The target is an Ig-like domain-containing protein from Pseudogymnoascus, possibly a single domain of it: MLFTPIKVAIAMYAIGTTATVVTCFAKDGHAGAVTGTYTLTGVYQDAPRCESATWSSTSGANSCVWIKGDSAEKKWSTGTTDYPVNIFSDVGYNSKLKEAAC

The starting binder was a 116-residue nanobody (VHH): QVQLVESGGGLVQPRGSLRLSCAASGFTSEPNVMSWYRQAPGKEREMVSTIIILSGFTNYSDSVKGRFTISRDNAKNTVYLHMNSLKPEDTAVYYCNAWGPDEQPWGQGTQVTVSS

Predicted starting complex, target first:
Amino acid sequence: MLFTPIKVAIAMYAIGTTATVVTCFAKDGHAGAVTGTYTLTGVYQDAPRCESATWSSTSGANSCVWIKGDSAEKKWSTGTTDYPVNIFSDVGYNSKLKEAAC
Amino acid sequence: QVQLVESGGGLVQPRGSLRLSCAASGFTSEPNVMSWYRQAPGKEREMVSTIIILSGFTNYSDSVKGRFTISRDNAKNTVYLHMNSLKPEDTAVYYCNAWGPDEQPWGQGTQVTVSS
């Protein structure tokens, strides 16, 4: 299908340029094995076993990493250096990630 | 096809040093993360060190902090593990791992043996 890969790439750019890549760790405090890396879009994506995270971002100041789980939804500035150290405590299980306006 | 090739393992005396290399090839874009893991006989594979490529963030297991250093050659897709003050407890097969956009390959491993 000639347009299937192009449509996926266009959808990734539809919310504006996403410049944030999140790395998830198996333990609190950014410790343990890496459990995933995620190039963020404007749509929530599953991030299983993400107990803590850090990220690289070139997004502007009015952009946030949003994290949602079973218990809560919280946001962090993409420019923060105070990365979430205990995502289970922050939002519960089954965390999902996106980038969006603060 | 994406490949990771480790090299630099060998037999070394306690308190000695060794440099491991992990050469990455076949990625369509630069990996997001590269890591070193190790597995001793009868034990589960454990994380040793991780580098996040774009930010330069590094992390180490508690057992190797202050003794091992992960680094990257800016001109190559090669990551190093500089191992100093080696102990018999560091004896293991060391594996390189990467997290790229579409794949999370593992190398075949390189044996490090620290003799007492």

The site lay mainly on the target's β-strands, including V21, T23, T35 to T37 and T54, and on the loop from H30 to V34. Numbering runs sequentially along each chain and follows no antibody scheme. Binding was never measured; all structures and outcomes here came from computational prediction.

In the starting binder's CDR1, N32 lay against target V21 and hydrogen-bonded to target T37, while V33 met target T23 and T37. In CDR2, I52 rested on target T23, F57 on target T54, and N59 hydrogen-bonded to the backbone of target H30. In CDR3, W99 covered target V34 to T37. The framework also took part: M47 lay on target G32 and A33, and Y37 contacted target A33 and hydrogen-bonded to the backbone of target V34.

## Trial 1: L54N

L54N versus the starting design was a tie in predicted binding. Leucine at this CDR2 position only grazed target S56, and asparagine did the same, although binder F57 gained a contact with target H30. So marginal a contact probably left little to choose between a nonpolar and a polar side chain of similar size. The edit was not kept.

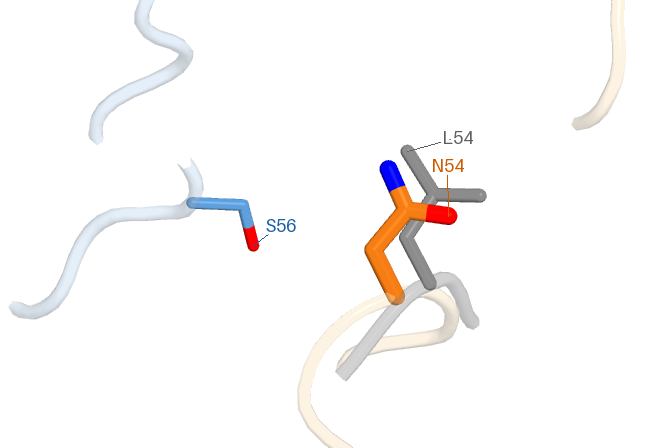
Binder edit L54N beside target S56, with the old side chain gray, the new one orange and target residues blue. Only one of the repeated predictions is pictured each time, with dashes for its possible hydrogen bonds; the text counts only contacts that most of the models share.

## Trial 2: N32I, V33A, F57Y, W99F

With N32I, V33A, F57Y and W99F, predicted engagement of the target waned sharply. The variant had no reliable pose, so its contacts could not be read. Isoleucine cannot make the side-chain hydrogen bond that N32 made to target T37, and the edits at binder positions 33 and 99 shrank other side chains touching that threonine. Any of these losses could have contributed.

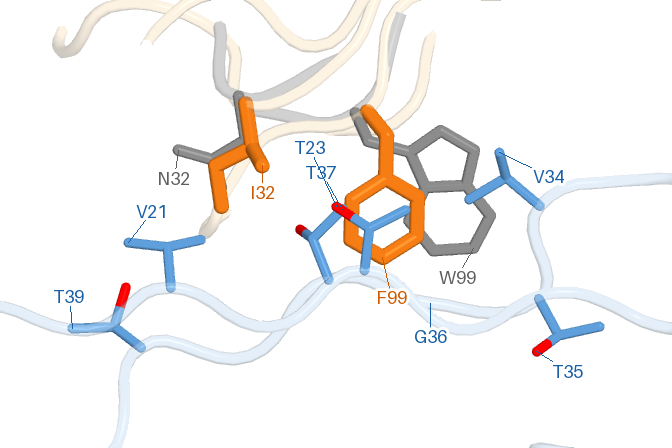
W99F and N32I overlaid on the earlier pose, with target V21 and V34 to T37.

## Trial 3: N32S, I52F, L54G, T58P

For N32S, I52F, L54G and T58P, the predicted affinity class was severely compromised. The binder could not be placed with confidence. Phenylalanine may have been too bulky where I52 met target T23, and a new glycine and proline could have disturbed the CDR2 backbone.

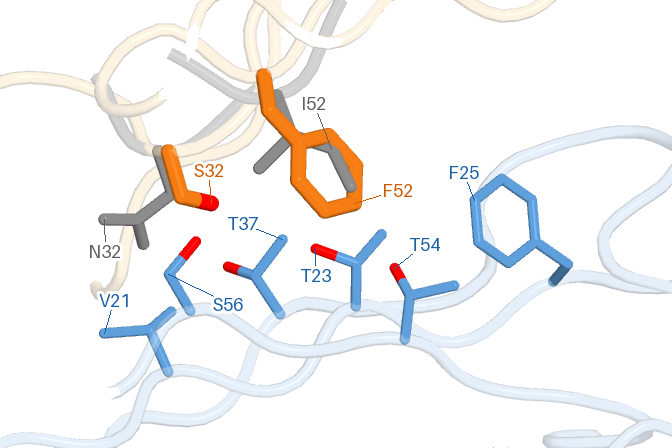
I52F and N32S overlaid on the earlier pose, with target V21, T23, T37 and T54.

## Trial 4: V33L, T50S, I52D, L54T

Benchmarked against the starting design, the V33L, T50S, I52D and L54T variant ranked far lower for predicted binding. No dependable complex emerged. Binder V33 and I52 had both leaned on target T23, so enlarging one and charging the other may have spoiled that patch. Burying an aspartate without a partner is generally costly.

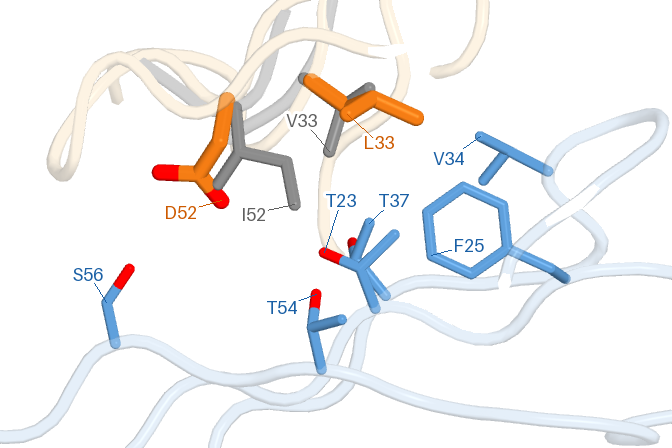
I52D and V33L overlaid on the earlier pose, with target T23, F25 and T37.

## Trial 5: W99F

W99F versus the starting design gave a large predicted binding advantage to the starting design. This edit alone left the pose uncertain. Tryptophan had stretched across target V34, T35, G36 and T37, where the glycine leaves the backbone open to a broad, flat ring. Phenylalanine is also aromatic but presumably covered too little of that surface. This loss could by itself account for trial 2.

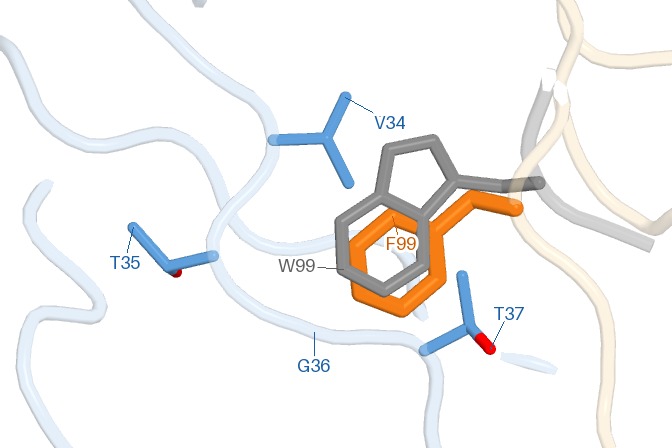
W99F beside target V34, T35, G36 and T37.

## Trial 6: N32L, S35H, T50V, S55D

With N32L, S35H, T50V and S55D, modelled engagement of the target fell steeply. No trustworthy pose was found. Leucine lacked the amide that had bonded to target T37, and histidine added bulk where binder S35 had just brushed target V34. Either could have mattered, as could the other two edits.

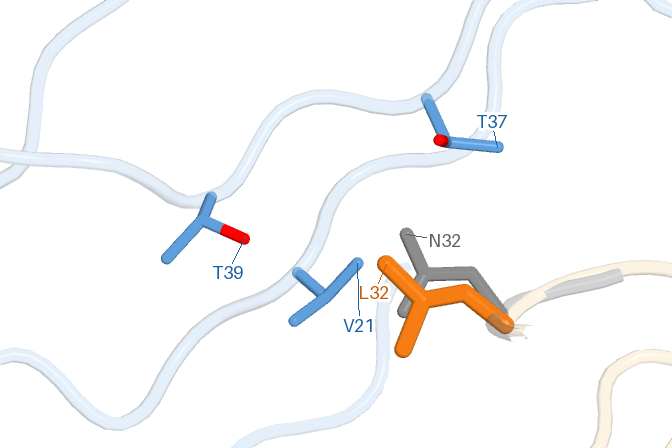
N32L overlaid on the earlier pose, with target V21, T37 and T39.

## Trial 7: S55L, F57Q, N59L, W99T

For S55L, F57Q, N59L and W99T, the expected affinity class dropped a long way. The binder's placement became unreliable. The edits removed the rings lying on target T54 and V34 to T37, along with the amide beside target H30. Given trial 5, losing the tryptophan was probably damaging enough.

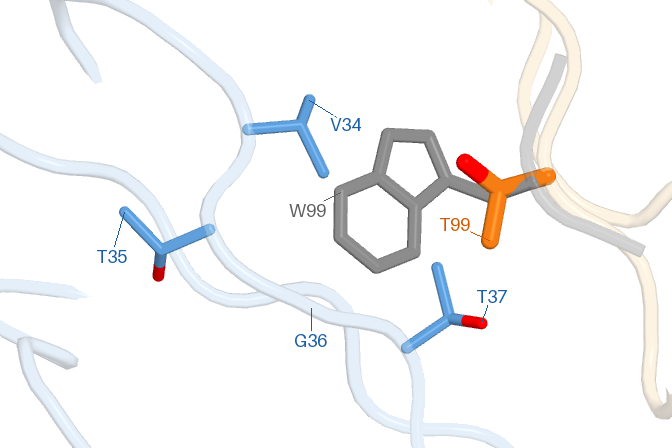
W99T overlaid on the earlier pose, with target V34 to T37.

## Trial 8: S29F, N32Y, L54F, N59S

Benchmarked against the starting design, the S29F, N32Y, L54F and N59S variant ranked far higher for predicted binding. All four edits were carried forward in the new best design so far.

Binder Y32 still lay on target V21 and T37, though without the hydrogen bond. F29 just reached target V8, whereas serine had made no lasting contact, and F54 settled against target S56, which leucine had only skimmed. S59 kept the bond to the backbone of target H30 and also nestled against that residue.

The pose shifted as well. Binder M47 gained target A31 and F57 gained target H30, while V33 eased away from target T37. Added aromatic surface and a closer fit to the target loop plausibly explain the gain, but no single edit can be credited.

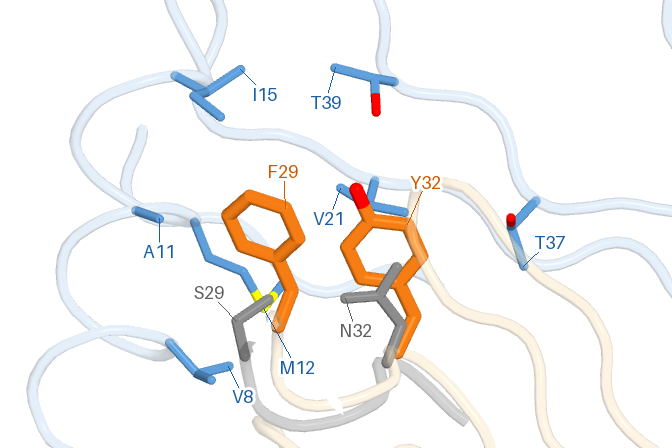
N32Y and S29F, with the old binder overlaid on the new pose, near target V8, A11, V21 and T37.

## Trial 9: F29W, Y32T, M34Y, T50L

F29W, Y32T, M34Y and T50L versus the best design so far left the variant at a large disadvantage in predicted binding. Its pose was unresolved. Threonine offered target V21 and T37 less surface than tyrosine, and leucine may have crowded target F25, against which binder T50 now sat. Binder M34 had no regular target contact and typically points into the nanobody core, so tyrosine there might have strained the fold.

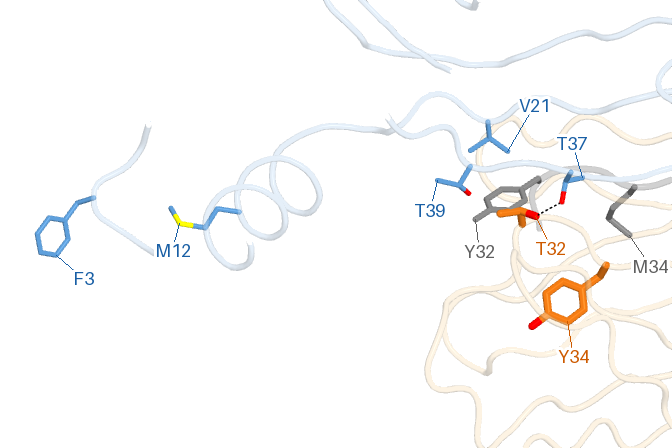
Y32T and M34Y, with target M12, V21, T37 and T39.

## Trial 10: T50E

With T50E, predicted engagement of the target weakened greatly. One edit was again enough to leave no credible pose. The compact threonine had fitted against the ring of target F25, and a longer, charged glutamate probably found neither room nor a compensating partner there.

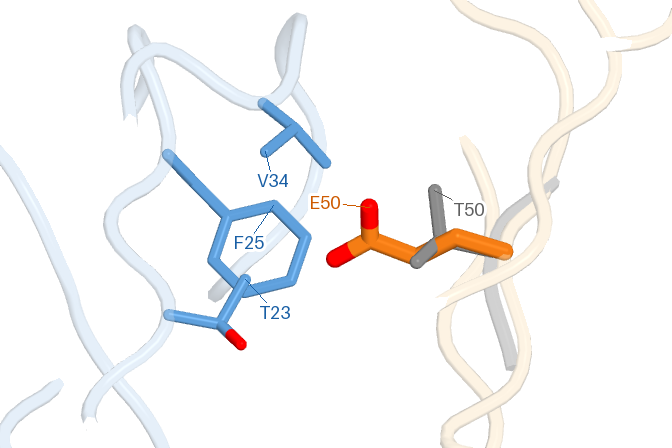
T50E overlaid on the earlier pose, with target T23, F25 and V34.

## Trial 11: Y32A, F54G, S59N, W99F

For Y32A, F54G, S59N and W99F, the computed affinity class was badly compromised. The complex could not be modelled reliably. W99F had already been damaging alone, and this variant also lost the rings facing target V21 and S56. It therefore said little about the other three edits individually.

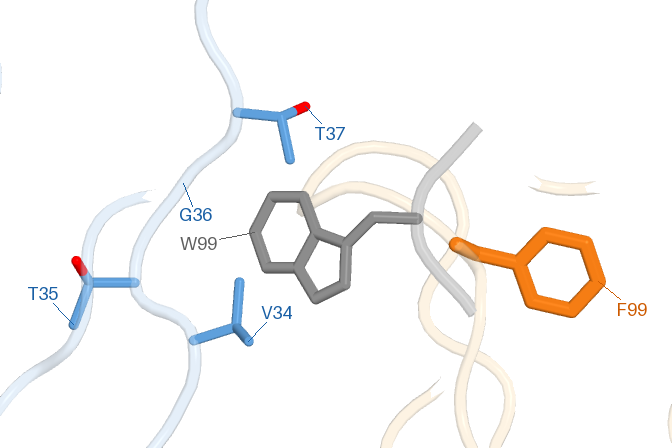
W99F next to target V34 to T37.

## Trial 12: F29I, E30L, I52F, F57Y

Benchmarked against the best design so far, the F29I, E30L, I52F and F57Y variant ranked much lower for modelled binding. No firm pose resulted. Binder F57 had sat among target H30, T54 and Y83, where an added hydroxyl might not fit, and I52F again put bulk over target T23. Both edits had appeared in earlier losing variants, but neither was tested alone.

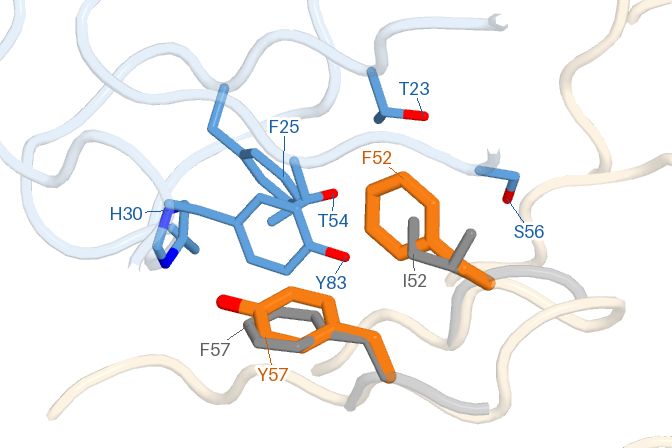
I52F and F57Y overlaid on the earlier pose, with target T23, H30, T54 and Y83.

## Trial 13: E30R, Y32G, S55P, F57I

E30R, Y32G, S55P and F57I versus the best design so far gave the latter a wide advantage in predicted binding. The variant's position on the target was uncertain. Glycine left no side chain to cover target V21 and T37, and isoleucine lacked a flat face for target H30 and Y83. Proline may also have bent CDR2.

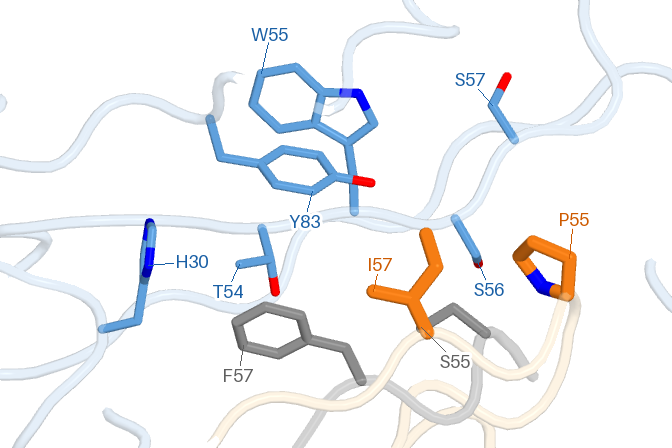
F57I and S55P, with target H30, T54, S56 and Y83.

## Trial 14: F57T

With F57T, computed engagement of the target waned drastically. The binder no longer had a convincing pose. This trial isolated the phenylalanine that bridged target H30, T54 and Y83. Threonine was probably too short and polar to span those residues, two of which offer rings of their own. The same loss may have contributed in trials 7 and 13.

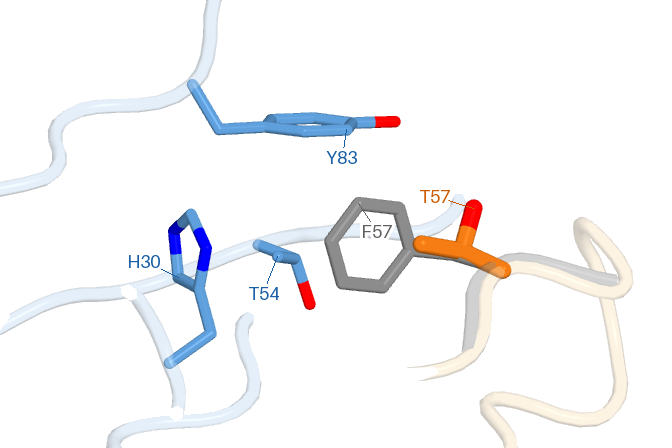
F57T overlaid on the earlier pose, with target H30, T54 and Y83.

## Trial 15: F29M, P31S, F54L, S59T

For F29M, P31S, F54L and S59T, the predicted affinity class fell sharply. Without a dependable pose, the cause remained open. Threonine added a methyl group where binder S59 fitted against target H30, the rings near target V8 and S56 were gone, and removing proline may have loosened CDR1.

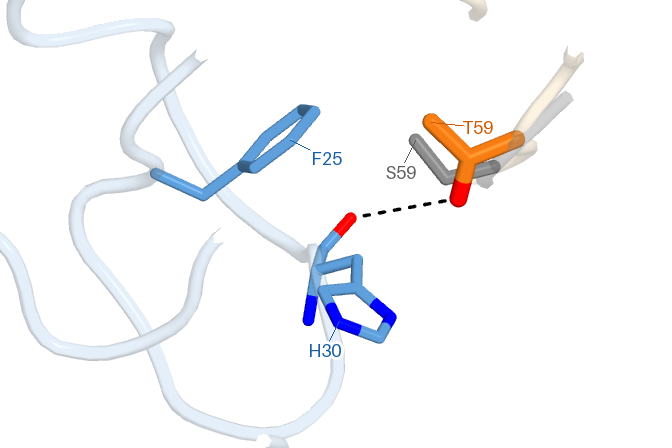
S59T beside target F25 and H30.

## Trial 16: E103G

Benchmarked against the best design so far, the E103G variant ranked higher for predicted binding, and the edit was carried forward. Neither glutamate nor glycine at this CDR3 position touched the target consistently, so the contacts do not explain the gain. Removing a charge or freeing the backbone near binder W99 might have helped indirectly.

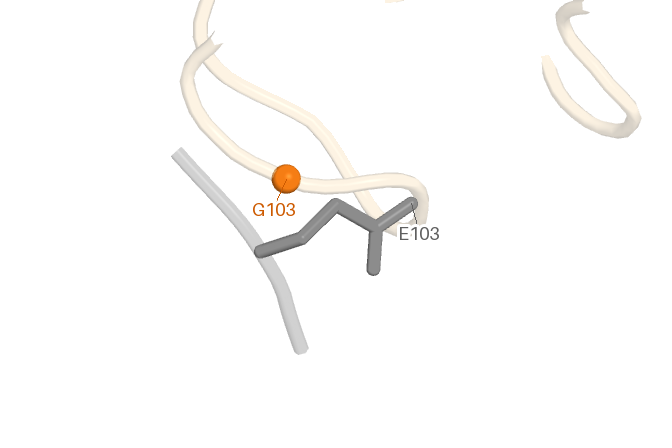
E103G, with no target residue close enough to be drawn.

## Trial 17: E30Q, Y32D, F54L, S59N

E30Q, Y32D, F54L and S59N versus the best design so far, now carrying G103, left the variant far behind in predicted binding. Its pose shifted but remained readable. Binder D32 contacted target V21 and hydrogen-bonded to target T37, L54 grazed target S56 as F54 had in the latest model, and N59 kept the bond to target H30.

Elsewhere, binder V33 returned to target T37, while M47 lost target A31 and F57 lost target H30. These changes reversed those of trial 8, suggesting that binder positions 32, 54 and 59 may together set how the nanobody sits against the target loop. Regaining the hydrogen bond at binder position 32 did not compensate.

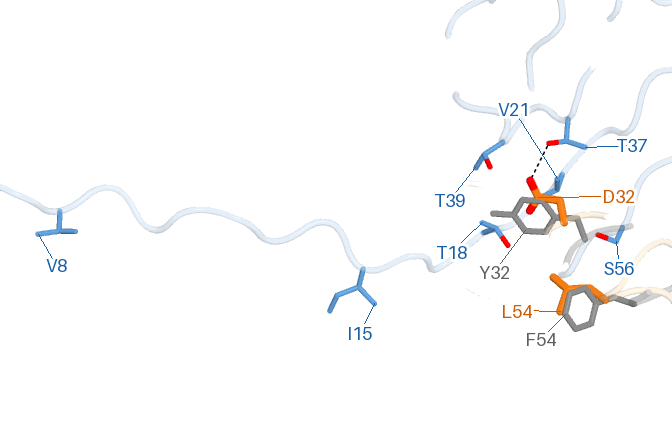
Y32D and F54L, with target V21, T37 and S56.

## Trial 18: T28I, V33I, F57E, S59Q

With T28I, V33I, F57E and S59Q, expected engagement of the target declined steeply. No secure placement was found. Glutamate replaced the ring whose importance trial 14 had shown, making it the likeliest cause. Glutamine may also have been too long to reproduce serine's bond to target H30.

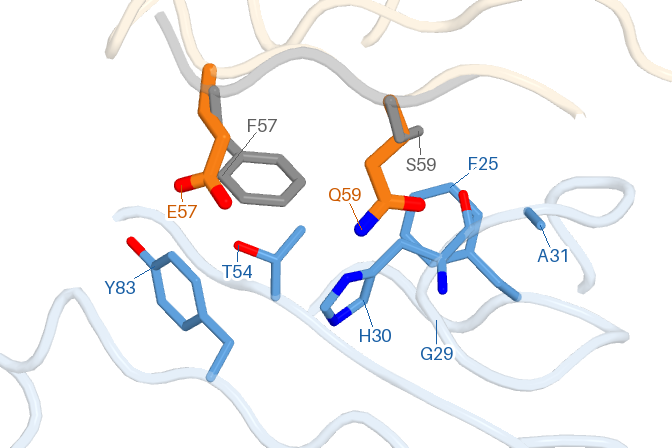
F57E and S59Q overlaid on the earlier pose, with target H30, T54 and Y83.

## Trial 19: Y32D, F54L, S59N, D102E

For Y32D, F54L, S59N and D102E, the modelled affinity class was heavily compromised. The pose was too uncertain to interpret. Binder D102 had made no stable target contact, and the other three edits were shared with trial 17. That trio, facing target V21, T37, S56 and H30, was thus the more probable cause.

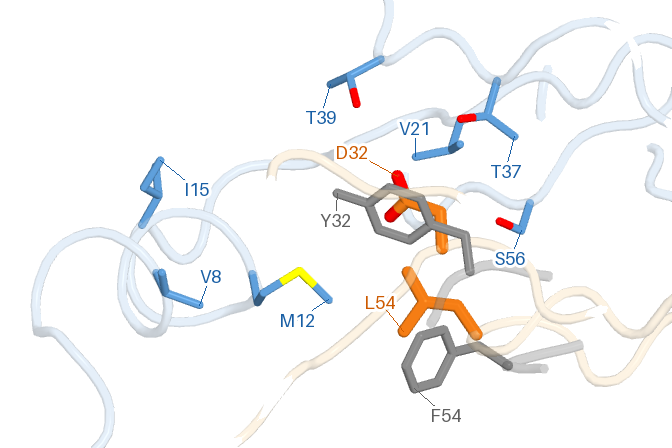
Y32D and F54L, with target V21, T37, T39 and S56.

## The final design

The overall best design came from trial 16: QVQLVESGGGLVQPRGSLRLSCAASGFTFEPYVMSWYRQAPGKEREMVSTIIIFSGFTSYSDSVKGRFTISRDNAKNTVYLHMNSLKPEDTAVYYCNAWGPDGQPWGQGTQVTVSS

It carried S29F, N32Y, L54F, N59S and E103G. Its predicted binding ranked far above that of the start, and its interface was modelled with confidence.

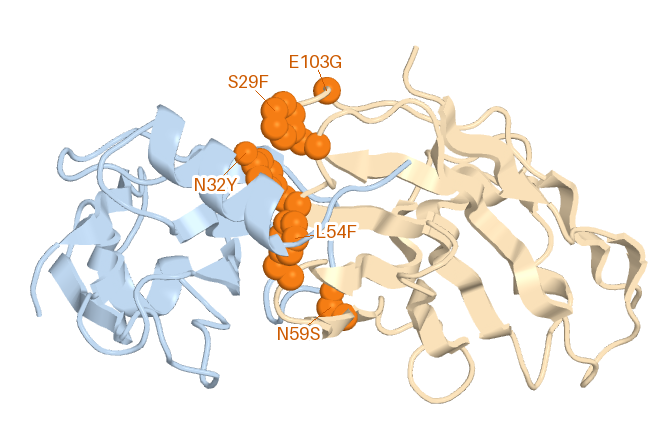
The whole final complex, with the target pale blue, the binder pale orange and the side chains that differ from the start as orange spheres.

## What this target wants from a binder

The predictions favored broad aromatic side chains laid over the target's threonine-rich strands. The clearest cases were binder W99, across target V34 to T37, and binder F57, among target H30, T54 and Y83. Binder position 50 appeared to need a compact, uncharged residue such as threonine against target F25. Single edits supported all three.

The predictions also favored, as a group, binder Y32 on target V21 and T37, F29 on target A11 in the final model, F54 near target S56, and the small, polar S59 bonded to the backbone of target H30. Binder G103 helped without a direct contact. Binder I52 supplied aliphatic contact with target T23 and T54 but was never edited alone. Framework Y37 and M47 held the target loop from A31 to V34 and were never varied.

The changes to avoid, on these predictions, were shrinking binder W99 even to phenylalanine, removing the ring at 57 and placing glutamate at 50. Less certainly, they included bulk or charge at binder position 52 and trading the ring at 32 for a small side chain, even one able to hydrogen-bond to target T37.